# Minibinder substitutions against a probable uroporphyrin-III C-methyltransferase

The site on this probable uroporphyrin-III C-methyltransferase posed a mixed chemical problem. Its loops and helices were crowded with flexible, positively charged lysines and arginines, interspersed with leucine, tryptophan, histidine and glycine. A binder had to cover this surface while compensating for the water it displaced from charged groups.

Target sequence: MSDIRIARVYDDAESESRYRVLVDRLWPRGVKKDDLQFDRWDKEVAPSSELRKWFGHRAERFDEFAERYREELDSSEAPGALLDEAGDRPISLLIAAKDAEHNHAVVLKRYLEELAG

Starting minibinder, 92 residues: PSELVRKAADALVDIDETGDWDYAYSLLERITKAQAKAVAYEIINRFKNGEMTEAQLWHATYFNFEFFDDILSDAFMLKIEDEIYEAIKAAQ

Co-folded model of the target and the binder:
């Protein structure tokens, strides 16, 4: 099923039934590794370093960022592998970002929903 | 530390108040690999001098690592994280 949610690691309440995947390139700062429960740290689905630097937290670039990030995902096996590992479990995409509207997980969530069909 | 390193650290520490990502990134784009490490140490040193909150320390460090994640090693980032934990503990 395509029940996919986005959660900030700082705000998240753990759910035993969900496949919890950290989708940031970097480990969240200020979070001890024993304090975060997750099934996988999937760096391969995160945007490239060059794309992130170009985006640079500039919300006005978000539409073009989303288009370019989708192109990166199209050429990657990582999104499909993530869905395969999750199986039928609902998915929580874990991130550190503060901006709930202009982050890569918004794009990834929609991409995975479309991929899962 | 060089003036560029100090300005970069300033920009990152204040970013939540200023929101001036264009300015911050304009400085970071000029930083060399060696200077990227120096920015991390400058941020920690300013925290030790009482010049920022614990939240600002983590946030500024995160953005420094985020920008330079293609040239800073995971080993270096883990080392800095350990130093941050020690600096926080010492400040208690």
């Amino acid at each position: 099923m395509s029940d996919i949610r986005i959660a900030r690691v700082y705000d998240d309440a753990e759910s035993e039934s969900r496949y919890r995947v950290l989708v940031d390139r970097l480990w969240p700062r200020g979070v001890k590794k024993d304090d975060l429960q997750f099934d996988r740290w999937d760096k391969e689905v995160a945007p490239s370093s060059e794309l992130r630097k170009w985006f640079g937290h500039r919300a006005e670039r978000f539409d073009e960022f989303a288009e370019r990030y989708r192109e990166e995902l199209d050429s990657s096996e990582a999104p499909g592998a993530l869905l395969d590992e999750a199986g039928d479990r609902p998915i929580s995409l874990l991130i550190a970002a503060k901006d709930a509207e202009h982050n890569h997980a918004v794009v990834l969530k929609r991409y995975l929903e479309e991929l899962a069909g | 530390p060089s003036e560029l390193v100090r300005k970069a650290a300033d920009a990152l520490v204040d970013i939540d108040e200023t929101g001036d990502w264009d300015y911050a990134y304009s400085l970071l784009e000029r930083i060399t690999k060696a200077q990227a490490k120096a920015v991390a140490y400058e941020i920690i040193n300013r925290f030790k001098n009482g010049e920022m909150t614990e939240a600002q320390l983590w946030h500024a460090t995160y953005f420094n690592f985020e920008f330079f994640d293609d040239i800073l090693s995971d080993a270096f980032m883990l080392k800095i994280e350990d130093e941050i934990y020690e600096a926080i503990k010492a400040a208690q």

All structures, gains, losses and neutral effects described here were computed, not measured. Each trial modified the incumbent, the best design up to that point. Residues belong to the binder unless identified as the target's.

## Trial 1: p.Trp21Gln and p.Glu66Gln

Trp21 in helix 2 rested against target His57, while Glu66 in helix 4 hydrogen-bonded to that histidine and made a backbone hydrogen bond with target Arg52. With glutamine at both positions, predicted binding was weaker. No reliable pose emerged, so lost aromatic packing and lost charge both remained possible causes.

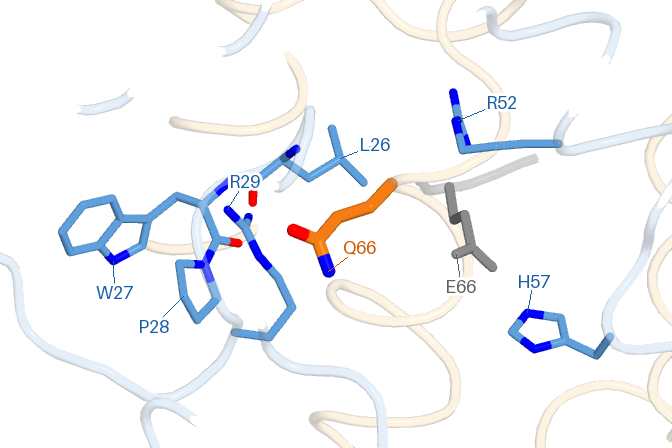
p.Glu66Gln overlaid on the earlier pose, with the old side chain gray, the new one orange, and target residues including Arg52 and His57 blue. Dashes in these pictures mark polar contacts in a single prediction; the text counts only contacts that most of the models share.

## Trial 2: p.Tyr25Thr and p.Tyr85Asn

Tyr25 in helix 2 lay across target Lys53, Gly56 and His57, and Tyr85 in helix 5 met target Lys32. Shrinking both was predicted to be harmless, and the starting design stayed. Neither new residue held a steady contact, although Glu66 gained packing against target Leu26. The tyrosines apparently contributed little in this background.

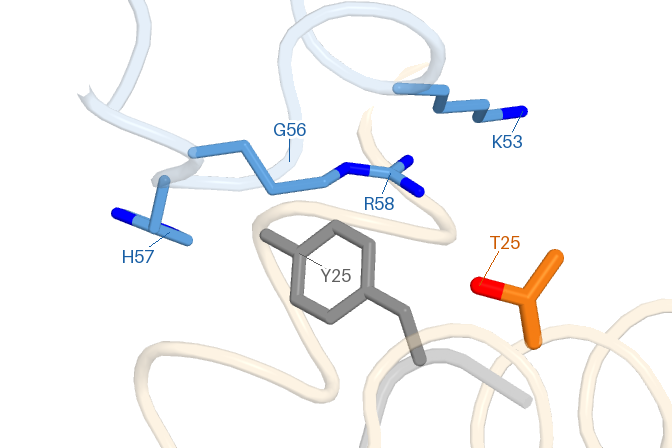
p.Tyr25Thr beside target Lys53, Gly56, His57 and Arg58.

## Trial 3: p.Trp21His and p.Asp74Trp

Trp21 touched target His57, and Asp74 in helix 5 formed a salt bridge with target Lys43. Predicted affinity fell, and the variant could not be placed with confidence. A bulky indole may have suited the lysine poorly, but the smaller ring at position 21 could also have contributed.

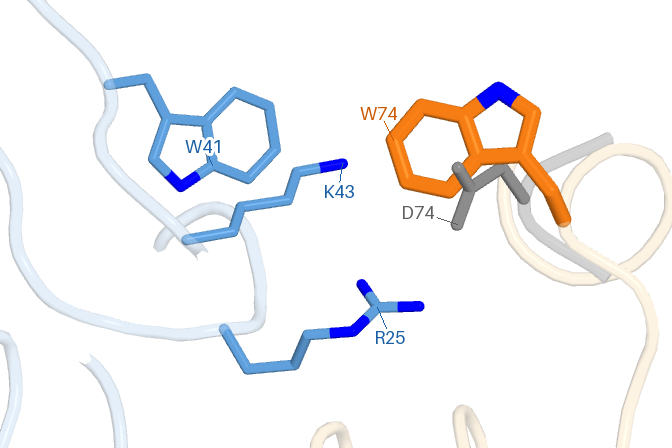
p.Asp74Trp overlaid on the earlier pose near target Arg25, Trp41 and Lys43.

## Trial 4: p.Tyr25Glu and p.Glu66Thr

Tyr25 covered target Lys53, Gly56 and His57, while Glu66 hydrogen-bonded with target Arg52 and His57. The pair of substitutions was predicted to be harmful and left the pose uncertain. Since trial 2 had tolerated losing Tyr25, suspicion fell on the short, neutral Thr66, though Glu25 was not cleared.

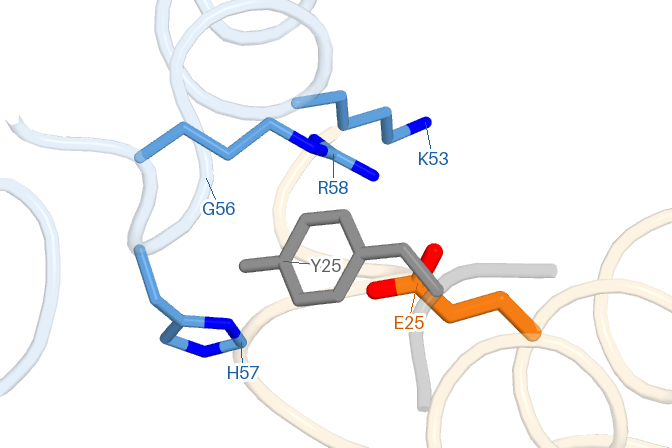
p.Tyr25Glu with target Lys53, Gly56, His57 and Arg58.

## Trial 5: p.Phe65Ala, p.Glu66Arg and p.Phe67Ser

In helix 4, Phe65 contacted target Arg29, Glu66 engaged target Arg52 and His57, and Phe67 lay against target Lys53. Replacing all three weakened predicted binding and gave no dependable pose. Removing the rings and reversing a charge beside basic residues were both plausible costs.

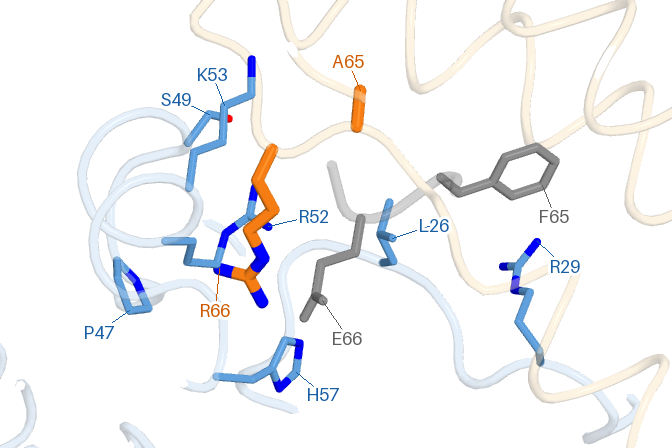
p.Glu66Arg and p.Phe65Ala overlaid on the earlier pose near target Arg29, Arg52 and His57.

## Trial 6: p.His59Asp

His59 in helix 4 only grazed target Lys98. With aspartate there, predicted affinity rose sharply, and the variant became the incumbent. Asp59 formed salt bridges with target Arg29 and Lys98. This lone substitution probably succeeded by placing a negative charge where a largely neutral histidine had offered those basic residues little.

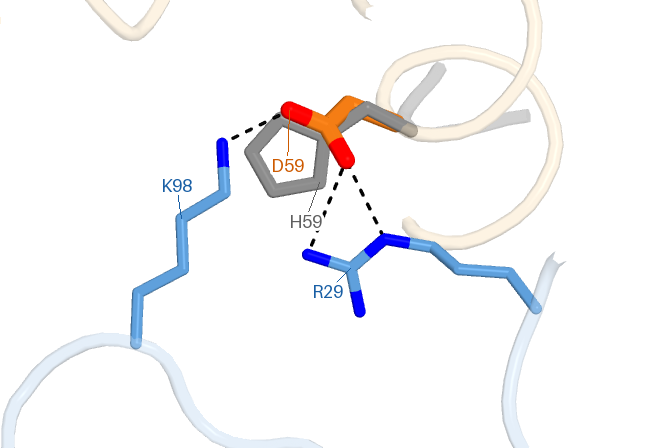
p.His59Asp with target Arg29 and Lys98.

## Trial 7: p.Glu66His and p.Phe67Gln

Glu66 packed and hydrogen-bonded with target Arg52 and His57, while Phe67 met target Lys53 through packing and a backbone hydrogen bond. Predicted binding was much weaker after the exchange, with no trustworthy pose. The polar replacements presumably could not stand in for the carboxylate, the phenyl ring, or both.

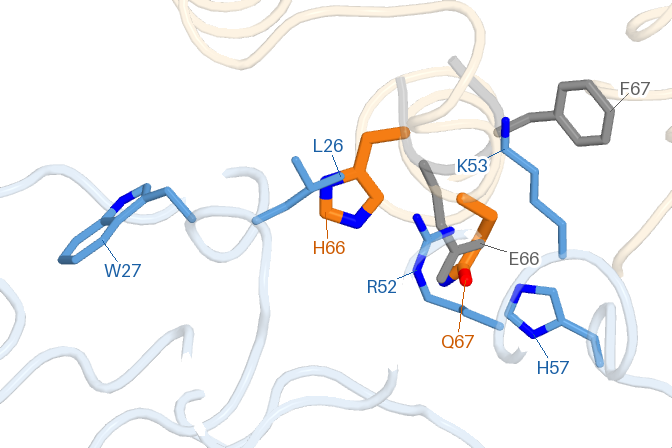
p.Glu66His and p.Phe67Gln overlaid on the earlier pose near target Arg52, Lys53 and His57.

## Trial 8: p.Trp58Ser

Trp58 in helix 4 lay against target Arg29 and Gly30. Serine was predicted to be harmful. It scarcely reached the arginine, and the salt bridges from Asp16 to target Lys98 and from Asp59 to target Arg29 disappeared. New contacts elsewhere did not compensate, suggesting that the indole supported neighbouring charge pairs as well as packing.

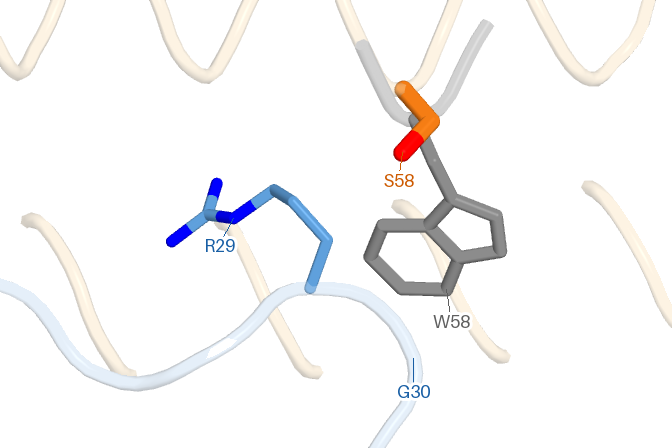
p.Trp58Ser beside target Arg29 and Gly30.

## Trial 9: p.Phe63Gly and p.Tyr85Arg

Phe63 in helix 4 touched target His57, and Tyr85 touched target Lys32. Predicted affinity fell steeply, and the binder's placement became uncertain. Glycine may have removed packing and loosened the helix, while arginine may have been repelled by the lysine.

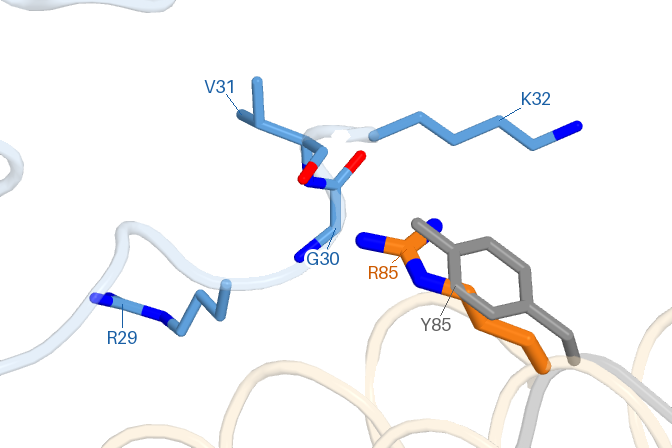
p.Tyr85Arg overlaid on the earlier pose near target Arg29, Gly30, Val31 and Lys32.

## Trial 10: p.Phe63Tyr, p.Leu78Asp and p.Tyr85Trp

Phe63 and Tyr85 contacted target His57 and Lys32, respectively, whereas Leu78 in helix 5 had no steady partner. Predicted binding was stronger, and all three substitutions were carried forward. Tyr63 kept the histidine contact, Asp78 and the unchanged Glu81 paired with target Lys33, and Trp85 spread across target Gly30, Val31 and Lys32. Added charge pairing or broader packing could have explained the gain.

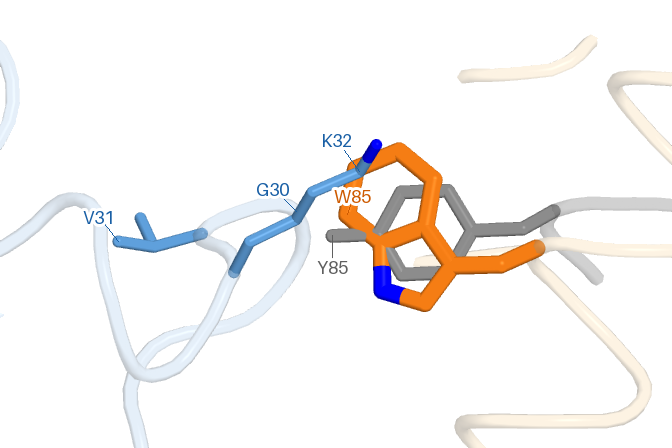
p.Tyr85Trp with target Gly30, Val31 and Lys32.

## Trial 11: p.Phe65Trp, p.Phe67Tyr and p.Glu81Ile

Phe65 brushed target Leu26, Phe67 rested on target Lys53, and Glu81 paired with target Lys33. The combination was predicted to be very harmful. In a shifted pose, Trp65 lacked a steady contact, Tyr67 kept its packing without the backbone hydrogen bond, and Ile81 met target Trp27, Lys33 and Trp41. Asp16, Trp21 and Asp22 lost their respective contacts with target Lys98, His57 and Arg58, which probably outweighed the new packing.

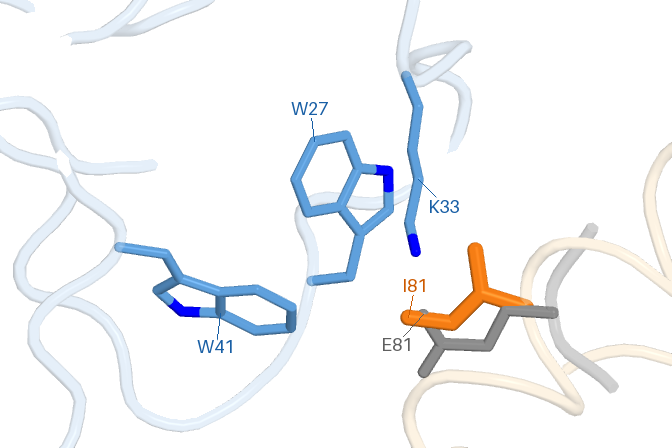
p.Glu81Ile near target Trp27, Lys33 and Trp41, with the old binder overlaid on the new pose.

## Trial 12: p.Tyr62Gly, p.Glu66Leu and p.Asp69Ser

Tyr62 in helix 4 covered target Leu26 and Arg29, and Glu66 engaged target Leu26, Arg52 and His57. The loop residue Asp69 paired with target Arg25 and Arg52 and hydrogen-bonded to target Ser49. Predicted affinity fell greatly, leaving no reliable pose. Losing a ring and both acids probably stripped too much from this patch.

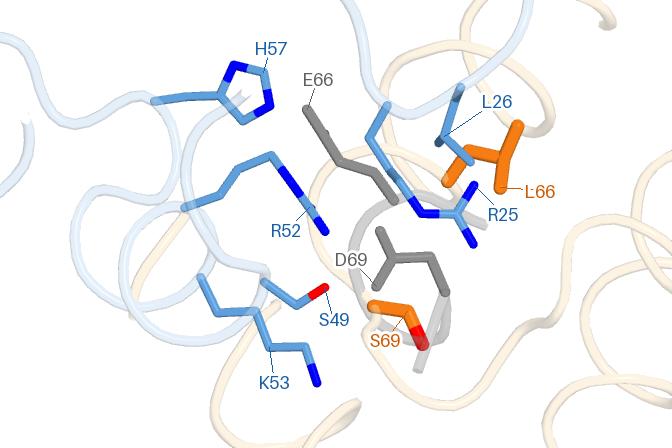
p.Glu66Leu and p.Asp69Ser overlaid on the earlier pose near target Arg25, Ser49, Arg52 and His57.

## Trial 13: p.Asp16Glu and p.Trp21Phe

Asp16 in helix 1 paired with target Lys98, and Trp21 leaned on target His57. These conservative substitutions were predicted to be helpful and entered the incumbent. Glu16 reached target Arg29 as well as Lys98, although Asp59 lost its bridge to that lysine. Phe21 preserved the histidine contact, and Asp69 gained packing and a backbone hydrogen bond with target Arg25. The longer acid or a better-fitting ring may have been responsible.

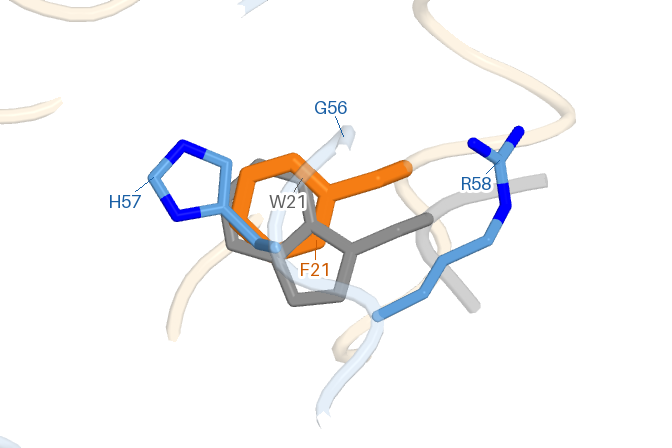
p.Trp21Phe beside target Gly56, His57 and Arg58.

## Trial 14: p.Phe67Tyr and p.Glu81Arg

Phe67 lay against target Lys53, and Glu81 formed a salt bridge with target Lys33. Predicted affinity rose, and both substitutions were kept. Tyr67 retained the packing and backbone hydrogen bond, Arg81 settled against target Trp27, and Tyr63 gained contact with target Arg29. Arginine can stack favorably on an indole, which may have offset its positive charge. Tyr67 had also appeared in trial 11, so the opposite outcomes probably reflected the accompanying residues.

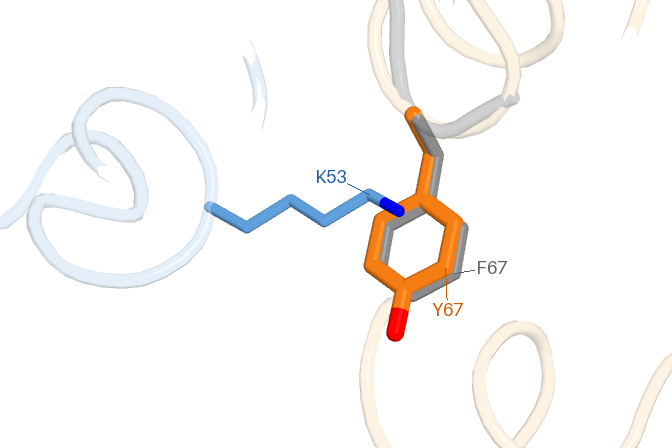
p.Phe67Tyr beside target Lys53.

## Trial 15: p.Lys79Arg

Lys79 in helix 5 had no lasting contact with the target. Arginine left predicted binding essentially unchanged and was not adopted. It found no partner either, consistent with a charge-preserving exchange outside the interface.

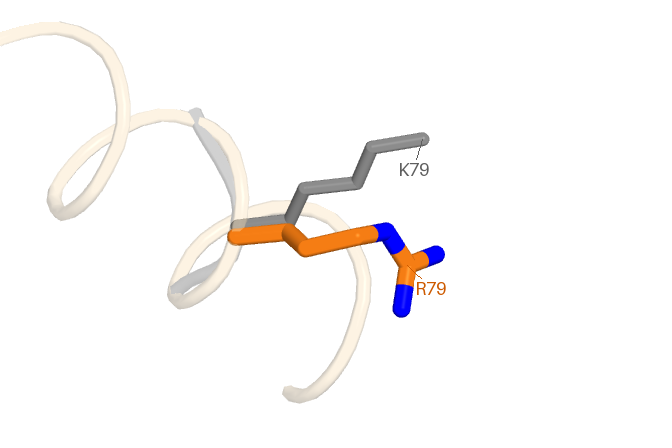
p.Lys79Arg, with no target residue close enough to draw.

## Trial 16: p.Trp58Tyr and p.Tyr67Gln

Trp58 covered target Arg29 and Gly30, and Tyr67 rested on target Lys53. Predicted binding became much weaker. Tyr58 kept only the glycine contact and Gln67 only the backbone hydrogen bond, while helix 2 lost contacts with target Gly56, His57 and Arg58. Reduced aromatic cover over the basic side chains was a likely cause.

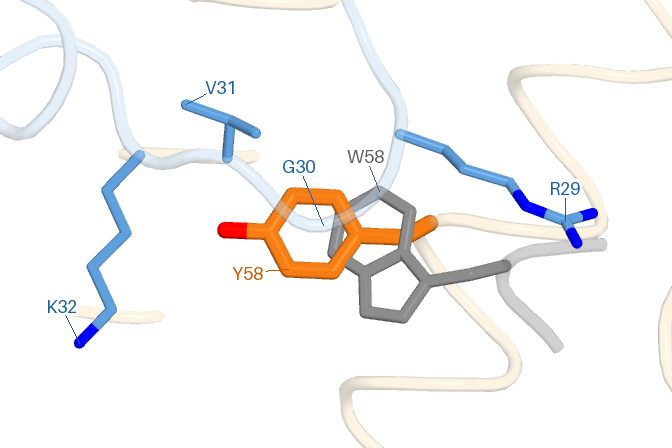
p.Trp58Tyr with target Arg29, Gly30, Val31 and Lys32.

## Trial 17: p.Asp22Arg, p.Tyr67Phe and p.Arg81Ala

Asp22 in helix 2 paired with target Arg58, Tyr67 touched target Lys53, and Arg81 touched target Trp27. A large fall in predicted affinity followed. The pose shifted, Arg22 and Ala81 lacked steady partners, and Phe67 kept only its backbone hydrogen bond. Because phenylalanine had served at position 67 in earlier incumbents, the charge reversal at 22 and truncation at 81 seemed likelier causes.

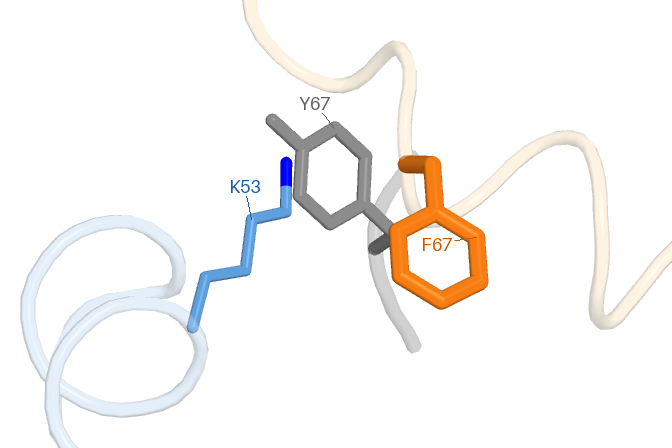
p.Tyr67Phe beside target Lys53.

## Trial 18: p.Glu16Tyr

Glu16 held a salt bridge with target Arg29. Tyrosine was predicted to be strongly harmful. It made no steady contact, and Tyr25 lost its packing against target Gly56. Since aspartate and glutamate had both formed salt bridges here, the missing negative charge was the probable reason.

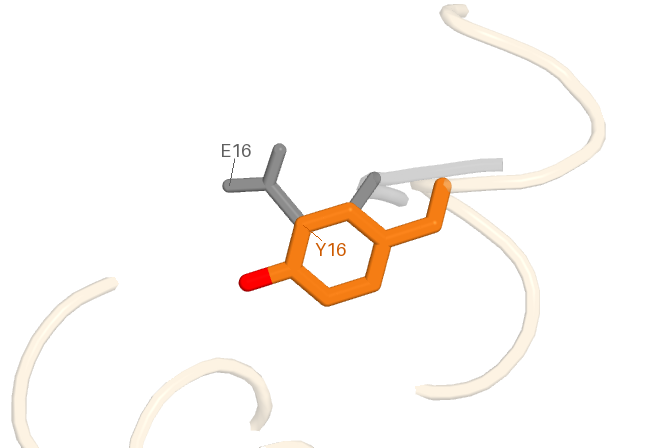
p.Glu16Tyr with the old binder overlaid on the new pose and no target residue close enough to draw.

## The final design and what the predictions favor

The best design came from trial 14, with much stronger predicted binding than the start and a confidently modelled interface. It carried p.Asp16Glu, p.Trp21Phe, p.His59Asp, p.Phe63Tyr, p.Phe67Tyr, p.Leu78Asp, p.Glu81Arg and p.Tyr85Trp.

Final sequence: PSELVRKAADALVDIEETGDFDYAYSLLERITKAQAKAVAYEIINRFKNGEMTEAQLWDATYYNFEYFDDILSDAFMDKIRDEIWEAIKAAQ

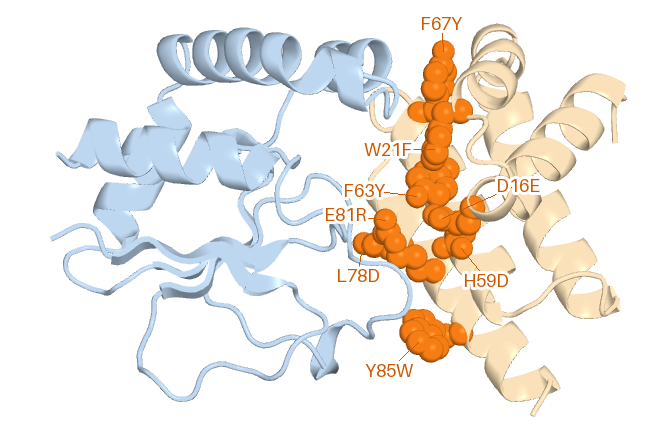
The final complex, with the target pale blue, the binder pale orange, and side chains that differ from the start as orange spheres.

The predictions favored acids facing the target's basic residues. The clearest cases were Glu16 and Asp59 beside target Arg29, each supported by a single substitution. Evidence from combined substitutions also supported Asp22 at target Arg58, Glu66 at target His57, Asp69 at target Arg52, Asp74 at target Lys43 and Asp78 at target Lys33.

They also favored aromatic packing among those charges, most clearly Trp58 on target Arg29 and Gly30. Less directly supported were rings at 21 and 63 against target His57, at 62 against target Leu26, at 67 against target Lys53, and at 85 along target Gly30 to Lys32. Arginine was accommodated at 81, where it faced target Trp27.

On these predictions, the changes to avoid were removing the acid at 16, shrinking Trp58, putting glycine or small polar residues in place of the helix 4 rings, and pointing positive charges at basic target residues. Glu66 was also best left alone, since every variant that replaced it had weaker predicted binding.